User: A lone tryptophan sits in a helix of my target, a DUF4248 domain-containing protein from Parabacteroides johnsonii. What suits the surface around it? My binder is an antibody Fv with heavy (HC) and light (LC) chains.

Target: MQEATFRIRPYSKRELASLYFPETPTIDSTVSNLRLWIKRNGEVSEKLRETGYRTHSKIFTLRQVRILVEIFGEP

Starting design: VH: EVQLVESGGGLVQPGGSLRLSCAASGFTIYNKYIHWVRQAPGKGLEWVAYIKQVVGSTSYADSVKGRFTISADTSKNTAYLQMNSLRAEDTAVYYCARESRKYIPEELVYILIGFAYWGQGTLVTVSS VL: DIQMTQSPSSLSASVGDRVTITCRASQSISNFLAWYQQKPGKAPKLLIYSASSLQSGVPSRFSGSRSGTDFTLTISSLQPEDFATYYCQQVRGKPWTFGQGTKVEIK

Modelled complex:
């Protein structure tokens, strides 16, 4: 379900992935998809790494969400 | 300023194929939702598809699933609609539109506005 | 799918008249509704977003309101440039569906 509002705040990886990929049928597939697109985007990967992000992180901080929105745009 | 220009419309026989282009200027399409909306002659508006290229996100109306494919080329700042197995009921003016949001910094929130920017449209006619 | 039922299909009015157009959603869409104006041969133009918020550059004679699943576009005093077709659109859920349109004609 697309939401009419999107707030910049901390998100779980599951929650944020479901916002970016609302058409993907399972939560695990949406998380895998978000992880794949982060890995494929060198600018996102590099900026997230500088904040201490790891592939196994379960939460995006507010700063990490800002980085994603800057490059991926809002969900 | 923000502009969208569609091209590629024309006359095509049933069962045929056609590729529409939506050239964008004044912004980059990479991280924006670009939509196609069509309007049959004398009829209303029908949403067709969207793409957000930066995350490979696409969606299609049931009426076109399996026949239409939306794509984008960031280097040309252009979105495309590949239309296969065309039918008479696909006859329409095809518009591209950019999904728009308003950012409210005090609330750290984006609000969906809708389609604030549209192209002029390109006519597709499917007939024998 | 969420259906938008728009009424009337057409109406005739004179300059200066108050005009109202309604849309009903087949299920709750909260305030996730937009209104567009379309003139012949032109693309739609966004008027109202979030059911009641006026888009930049749109005259204040246009307003929108919501009551449950019923939405209303009002033109308080019709002007010559307002003769056009008007569409509502829900953006709550895919597919993003439009009402069938209301043609506003000169009397």

Reply: The structures and binding effects here are all computed, with no experimental measurement behind them. Binder residues carry HC or LC, numbered sequentially along each chain; unprefixed residues are the target's.

User: The first trial combines HC V54P, HC Y110D and LC V91L. HC V54 touches F72, while LC V91 has no stable contact. HC Y110 pairs backbones with F6 and lies against F6, I8, V69 and E74. Do these swaps undermine what the start does well?

Reply: Yes, predicted binding is far worse, and no reliable pose emerges. Putting a charge on that largely nonpolar patch is a plausible cause, though proline could also distort its loop.

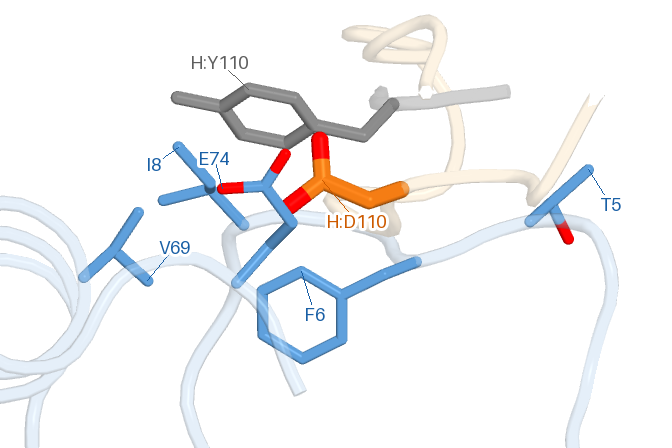
HC Y110D overlaid on the earlier pose, with the old side chain gray, the new one orange and target residues, including F6, I8 and V69, blue. These views use one predicted model apiece and draw its polar contacts as dashes; the text follows the consensus of the predictions, so the two can differ.

User: HC G56 grazes W37, HC Y103 rests on I8, and HC I111 brushes A4 and T5. Do HC G56R, HC Y103V and HC I111V make the binder less effective?

Reply: Yes, it is predicted to be less effective. HC R56 and HC V55 settle against W37, but HC V103 falls short of I8. Losing that aromatic cover may outweigh the gains.

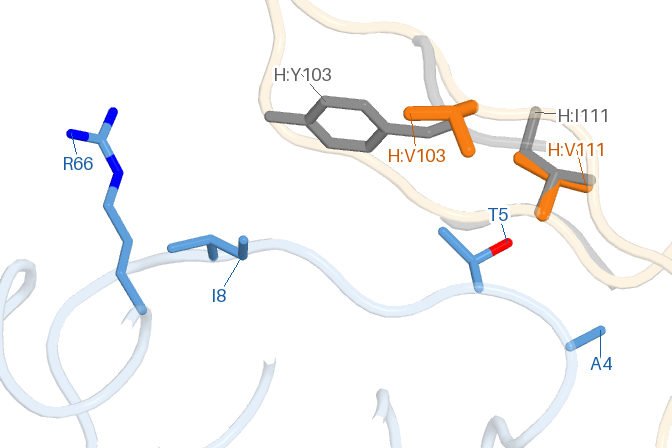
HC I111V and HC Y103V with target A4, T5, I8 and R66.

User: HC Y50 skims P22 and E23, and HC Y110 covers the I8 patch. Could HC Y50N with HC Y110K give a tighter hold?

Reply: No, the modelled hold is far looser, with no dependable pose. The patch probably dislikes either charge, although neither swap at HC 110 comes alone.

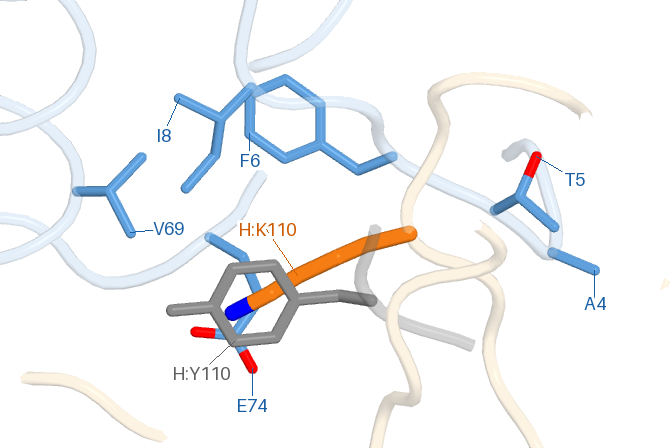
HC Y110K overlaid on the earlier pose, near target F6, I8, V69 and E74.

User: HC Y30, HC G56 and LC G93 only graze N41, W37 and M1, respectively. Is a variant with HC Y30F, HC G56R and LC G93N predicted to bind more strongly?

Reply: No, it appears comparable, so the start remains the working design. HC R56 lies against W37 but near R40, where repulsion may cancel the benefit. The other two remain peripheral.

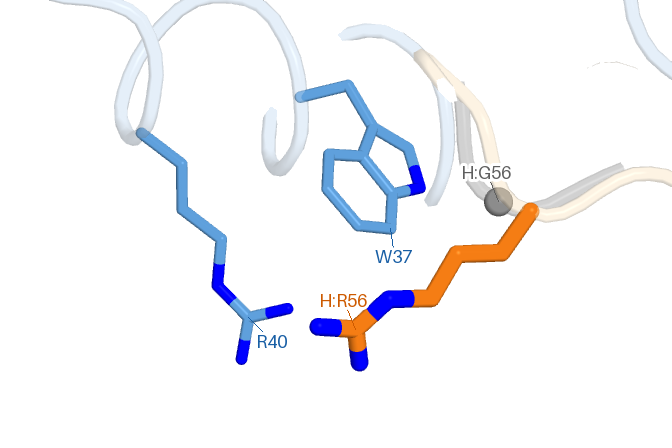
HC G56R with target W37 and R40.

User: HC V54 touches F72. HC L112 and LC F32 both touch A4, the leucine also through a backbone hydrogen bond. With HC V54A, HC L112M and LC F32Y, is binding tighter than the working design's?

Reply: Yes, it is computed to be tighter, and this becomes the working design. LC Y32 spans E3, A4 and T5 and hydrogen-bonds to A4's backbone. HC M112 keeps the backbone bond, HC A54 still meets F72, and nearby HC K52 and HC V55 gain G73 and Y20. The smaller alanine may let its loop settle closer, but no swap can be credited alone.

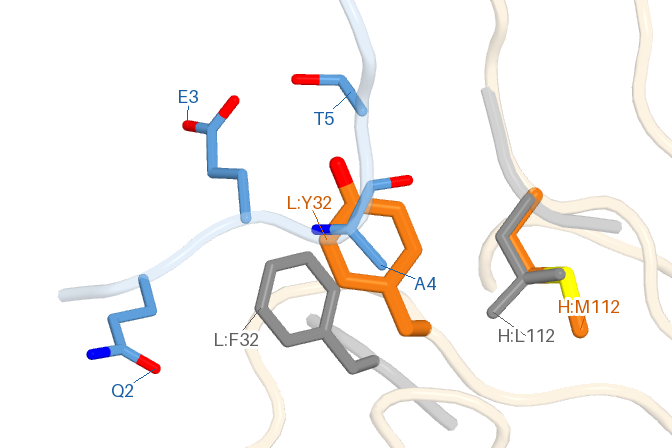
LC F32Y and HC L112M with target Q2, E3, A4 and T5.

User: HC R101 leans on E74 and bonds to P75's backbone, while LC Y32 covers E3 through T5. Do HC R101N and the reversal LC Y32F undermine the working design?

Reply: No, they build on it in the prediction, and both carry forward. HC N101 hydrogen-bonds to E74 and touches M1, while LC F32 retains A4 and T5. HC Y33 and HC Y50 now bond to Q2, and HC E99 to M1's backbone. The shorter asparagine may make room for this network around the target's N-terminus.

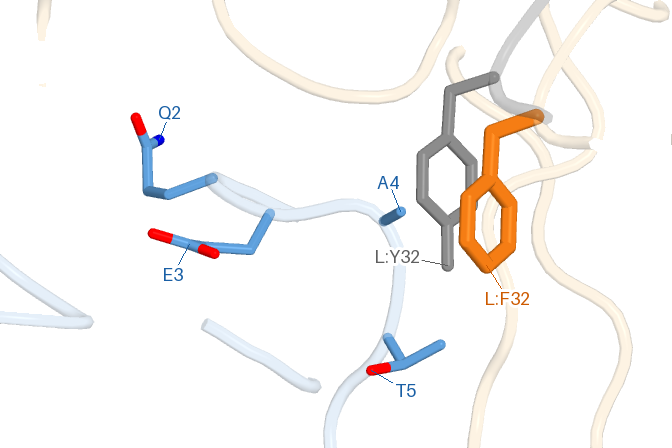
LC Y32F with target Q2, E3, A4 and T5.

User: HC Y50 bonds to Q2, HC T58 skims E23, and HC I111 brushes M1, A4 and T5. Could HC Y50H, HC T58E and HC I111G tighten the hold?

Reply: No, the expected hold is far looser, and the pose is uncertain. Glycine may slacken the loop that pairs with the target's strand, glutamate may repel E23, and histidine may miss Q2.

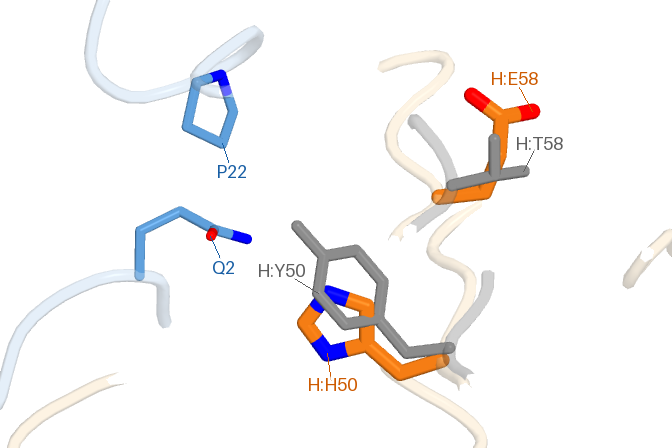
HC Y50H and HC T58E overlaid on the earlier pose, near target Q2 and P22.

User: HC L108 pairs backbones with I8, and LC G93 grazes Q2. Are HC L108I and LC G93T predicted to strengthen binding?

Reply: No, it appears far weaker. HC I108 keeps the pairing and adds contact with I8, but all three bonds to M1 and Q2 vanish. Either branched side chain might shift its loop, though the local contacts don't explain so large a drop.

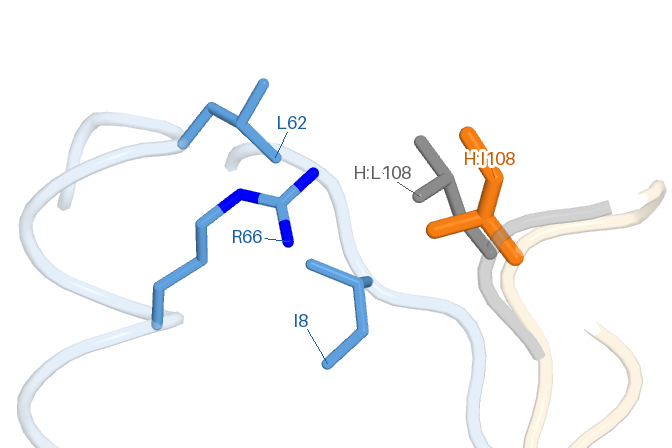
HC L108I with target I8, L62 and R66.

User: HC A54 touches F72, and HC N101 touches M1 and bonds to E74. Does a variant with HC A54F and HC N101M bind more tightly than the working design?

Reply: No, computed binding is far weaker. HC F54 reaches Y20 and W37 as well as F72, but HC M101 loses M1 and the E74 bond. Bonds from HC Y30 to N41 and HC Y50 to Q2 also go. Added bulk apparently cannot replace those polar contacts.

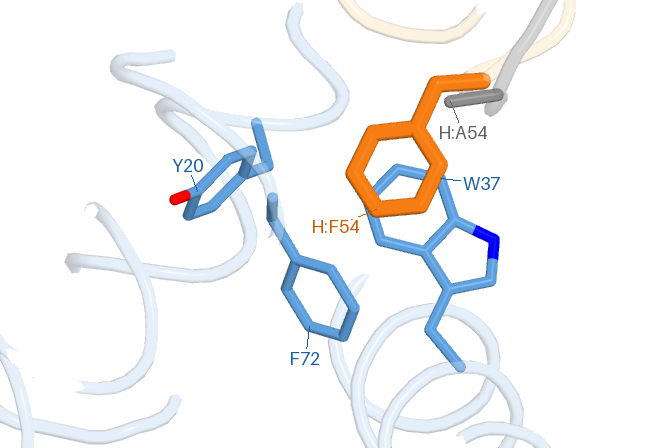
HC A54F with target Y20, W37 and F72, the old binder overlaid on the new pose.

User: HC K52 bonds to the backbones of F72, G73 and E74, and LC F32 rests on A4 and T5. Do HC K52L and LC F32Q make the binder less effective?

Reply: Yes, far less effective by prediction, with no trustworthy pose. Lysine's ammonium group suits the free carbonyls at a helix's end, and leucine cannot bond to them. Losing the LC ring may contribute too.

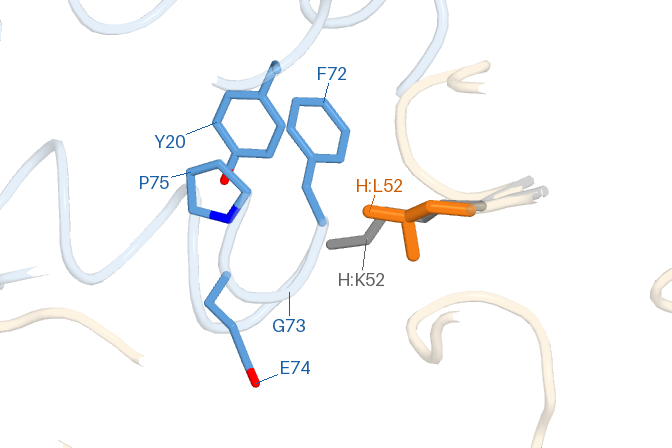
HC K52L overlaid on the earlier pose, near target F72, G73 and E74.

User: HC N101 links M1 and E74, and HC M112 touches A4 and pairs with its backbone. Could HC N101M with HC M112Y give a tighter hold?

Reply: No, the modelled hold is looser. HC Y112 keeps both A4 contacts, but HC M101 meets E74 without bonding, and the N-terminal network disappears. Both trials with this methionine lose ground, suggesting a small polar residue fits better.

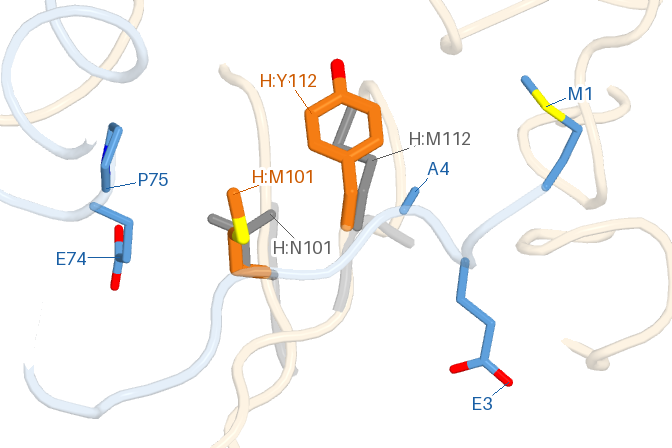
HC M112Y and HC N101M with target M1, A4 and E74.

User: HC N31 bonds to I71's backbone and touches F72 and G73, while HC Q53 skims W37. Are HC N31L and HC Q53I predicted to strengthen binding?

Reply: No, it appears far weaker. HC L31 retains only F72, HC I53 stays marginal, and bonds to Q2 and G73 are lost elsewhere. This helix end again seems to need hydrogen-bond donors.

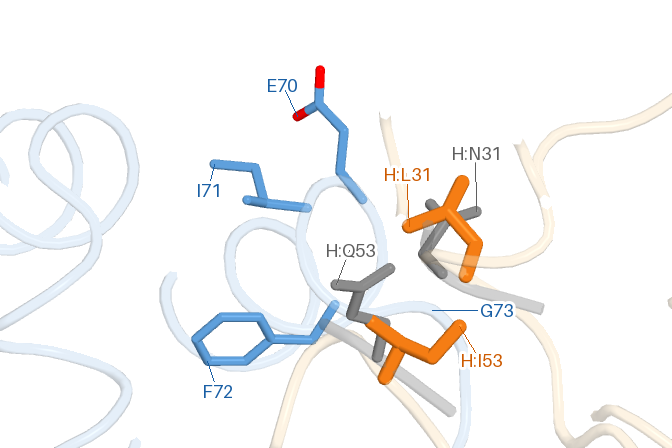
HC N31L and HC Q53I with target I71, F72 and G73.

User: HC E99 bonds to M1's backbone, and LC F32 covers A4 and T5. With HC E99S and LC F32N, is binding tighter than the working design's?

Reply: No, predicted binding is weaker. HC S99 makes no lasting contact, LC N32 merely brushes E3 and T5, and the Q2 bonds go. Both replacements are probably too short.

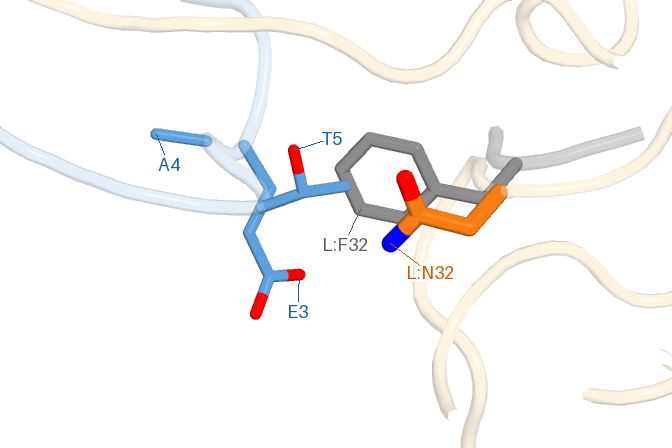
LC F32N with target E3, A4 and T5.

User: HC S57 grazes Y20. HC L108 and HC Y110 pair backbones with I8 and F6, the tyrosine also touching M1, I8, V69 and E74. Do HC S57Y, HC L108S and HC Y110F undermine the working design?

Reply: Yes, they are predicted to. The backbone pairs survive and HC Y57 gains bonds to E23, but HC F110 loses M1. The N-terminal network also goes, and a new bond from LC R92 to Q2 seemingly cannot compensate.

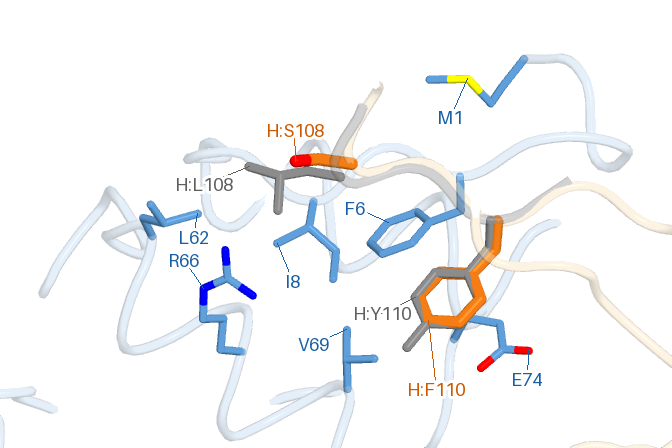
HC Y110F and HC L108S with target M1, F6, I8, V69 and E74.

User: HC S59 bonds to E23, HC V109 touches R7, and HC I111 brushes M1, A4 and T5. Do HC S59T, HC V109Y and HC I111L make the binder less effective?

Reply: Yes, it is expected to be less effective. HC Y109 adds T5, but HC T59 touches E23 without bonding, HC L111 leaves M1, and the N-terminal network is lost. The missing bonds likely outweigh the added surface.

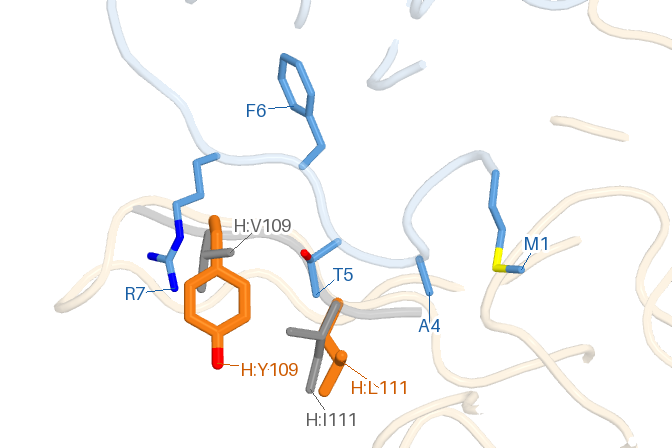
HC V109Y and HC I111L with target M1, A4, T5 and R7.

User: Which design comes out best, and what does this target want?

Reply: The sixth trial's design has the best predicted binding, with a confidently modelled interface. It differs from the start by HC V54A, HC R101N and HC L112M.

Final design: VH: EVQLVESGGGLVQPGGSLRLSCAASGFTIYNKYIHWVRQAPGKGLEWVAYIKQAVGSTSYADSVKGRFTISADTSKNTAYLQMNSLRAEDTAVYYCARESNKYIPEELVYIMIGFAYWGQGTLVTVSS VL: DIQMTQSPSSLSASVGDRVTITCRASQSISNFLAWYQQKPGKAPKLLIYSASSLQSGVPSRFSGSRSGTDFTLTISSLQPEDFATYYCQQVRGKPWTFGQGTKVEIK

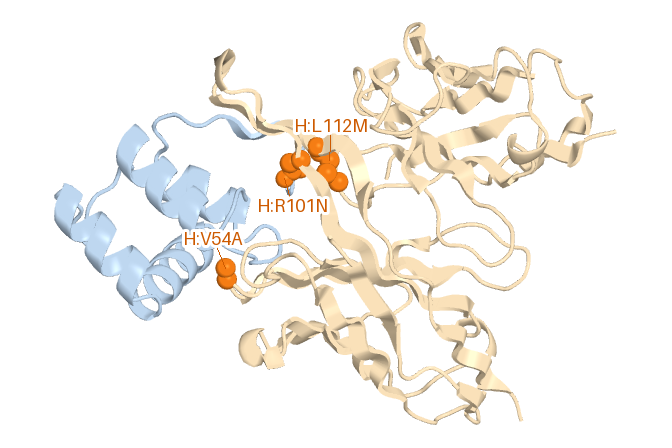
The whole final complex, target pale blue and binder pale orange, with side chains that differ from the start as orange spheres.

The predictions favor backbone pairing from HC 108, 110 and 112 to I8, F6 and A4, with aromatic cover from HC Y103, HC Y110 and LC F32. At the helix end around F72, they favor donors such as HC N31 and HC K52 beside compact nonpolar residues at HC 54 and 55. They also favor holding M1 and Q2 through the polar groups of HC Y33, HC Y50 and HC E99, with a short amide at HC 101 bonding to E74.

Because the swaps come in groups, single-position lessons remain inferences. Still, the predictions argue against charge at HC 110, nonpolar replacements at HC 31, 52 or 101, and extra contact, even with W37, that comes at the cost of the N-terminal hydrogen bonds.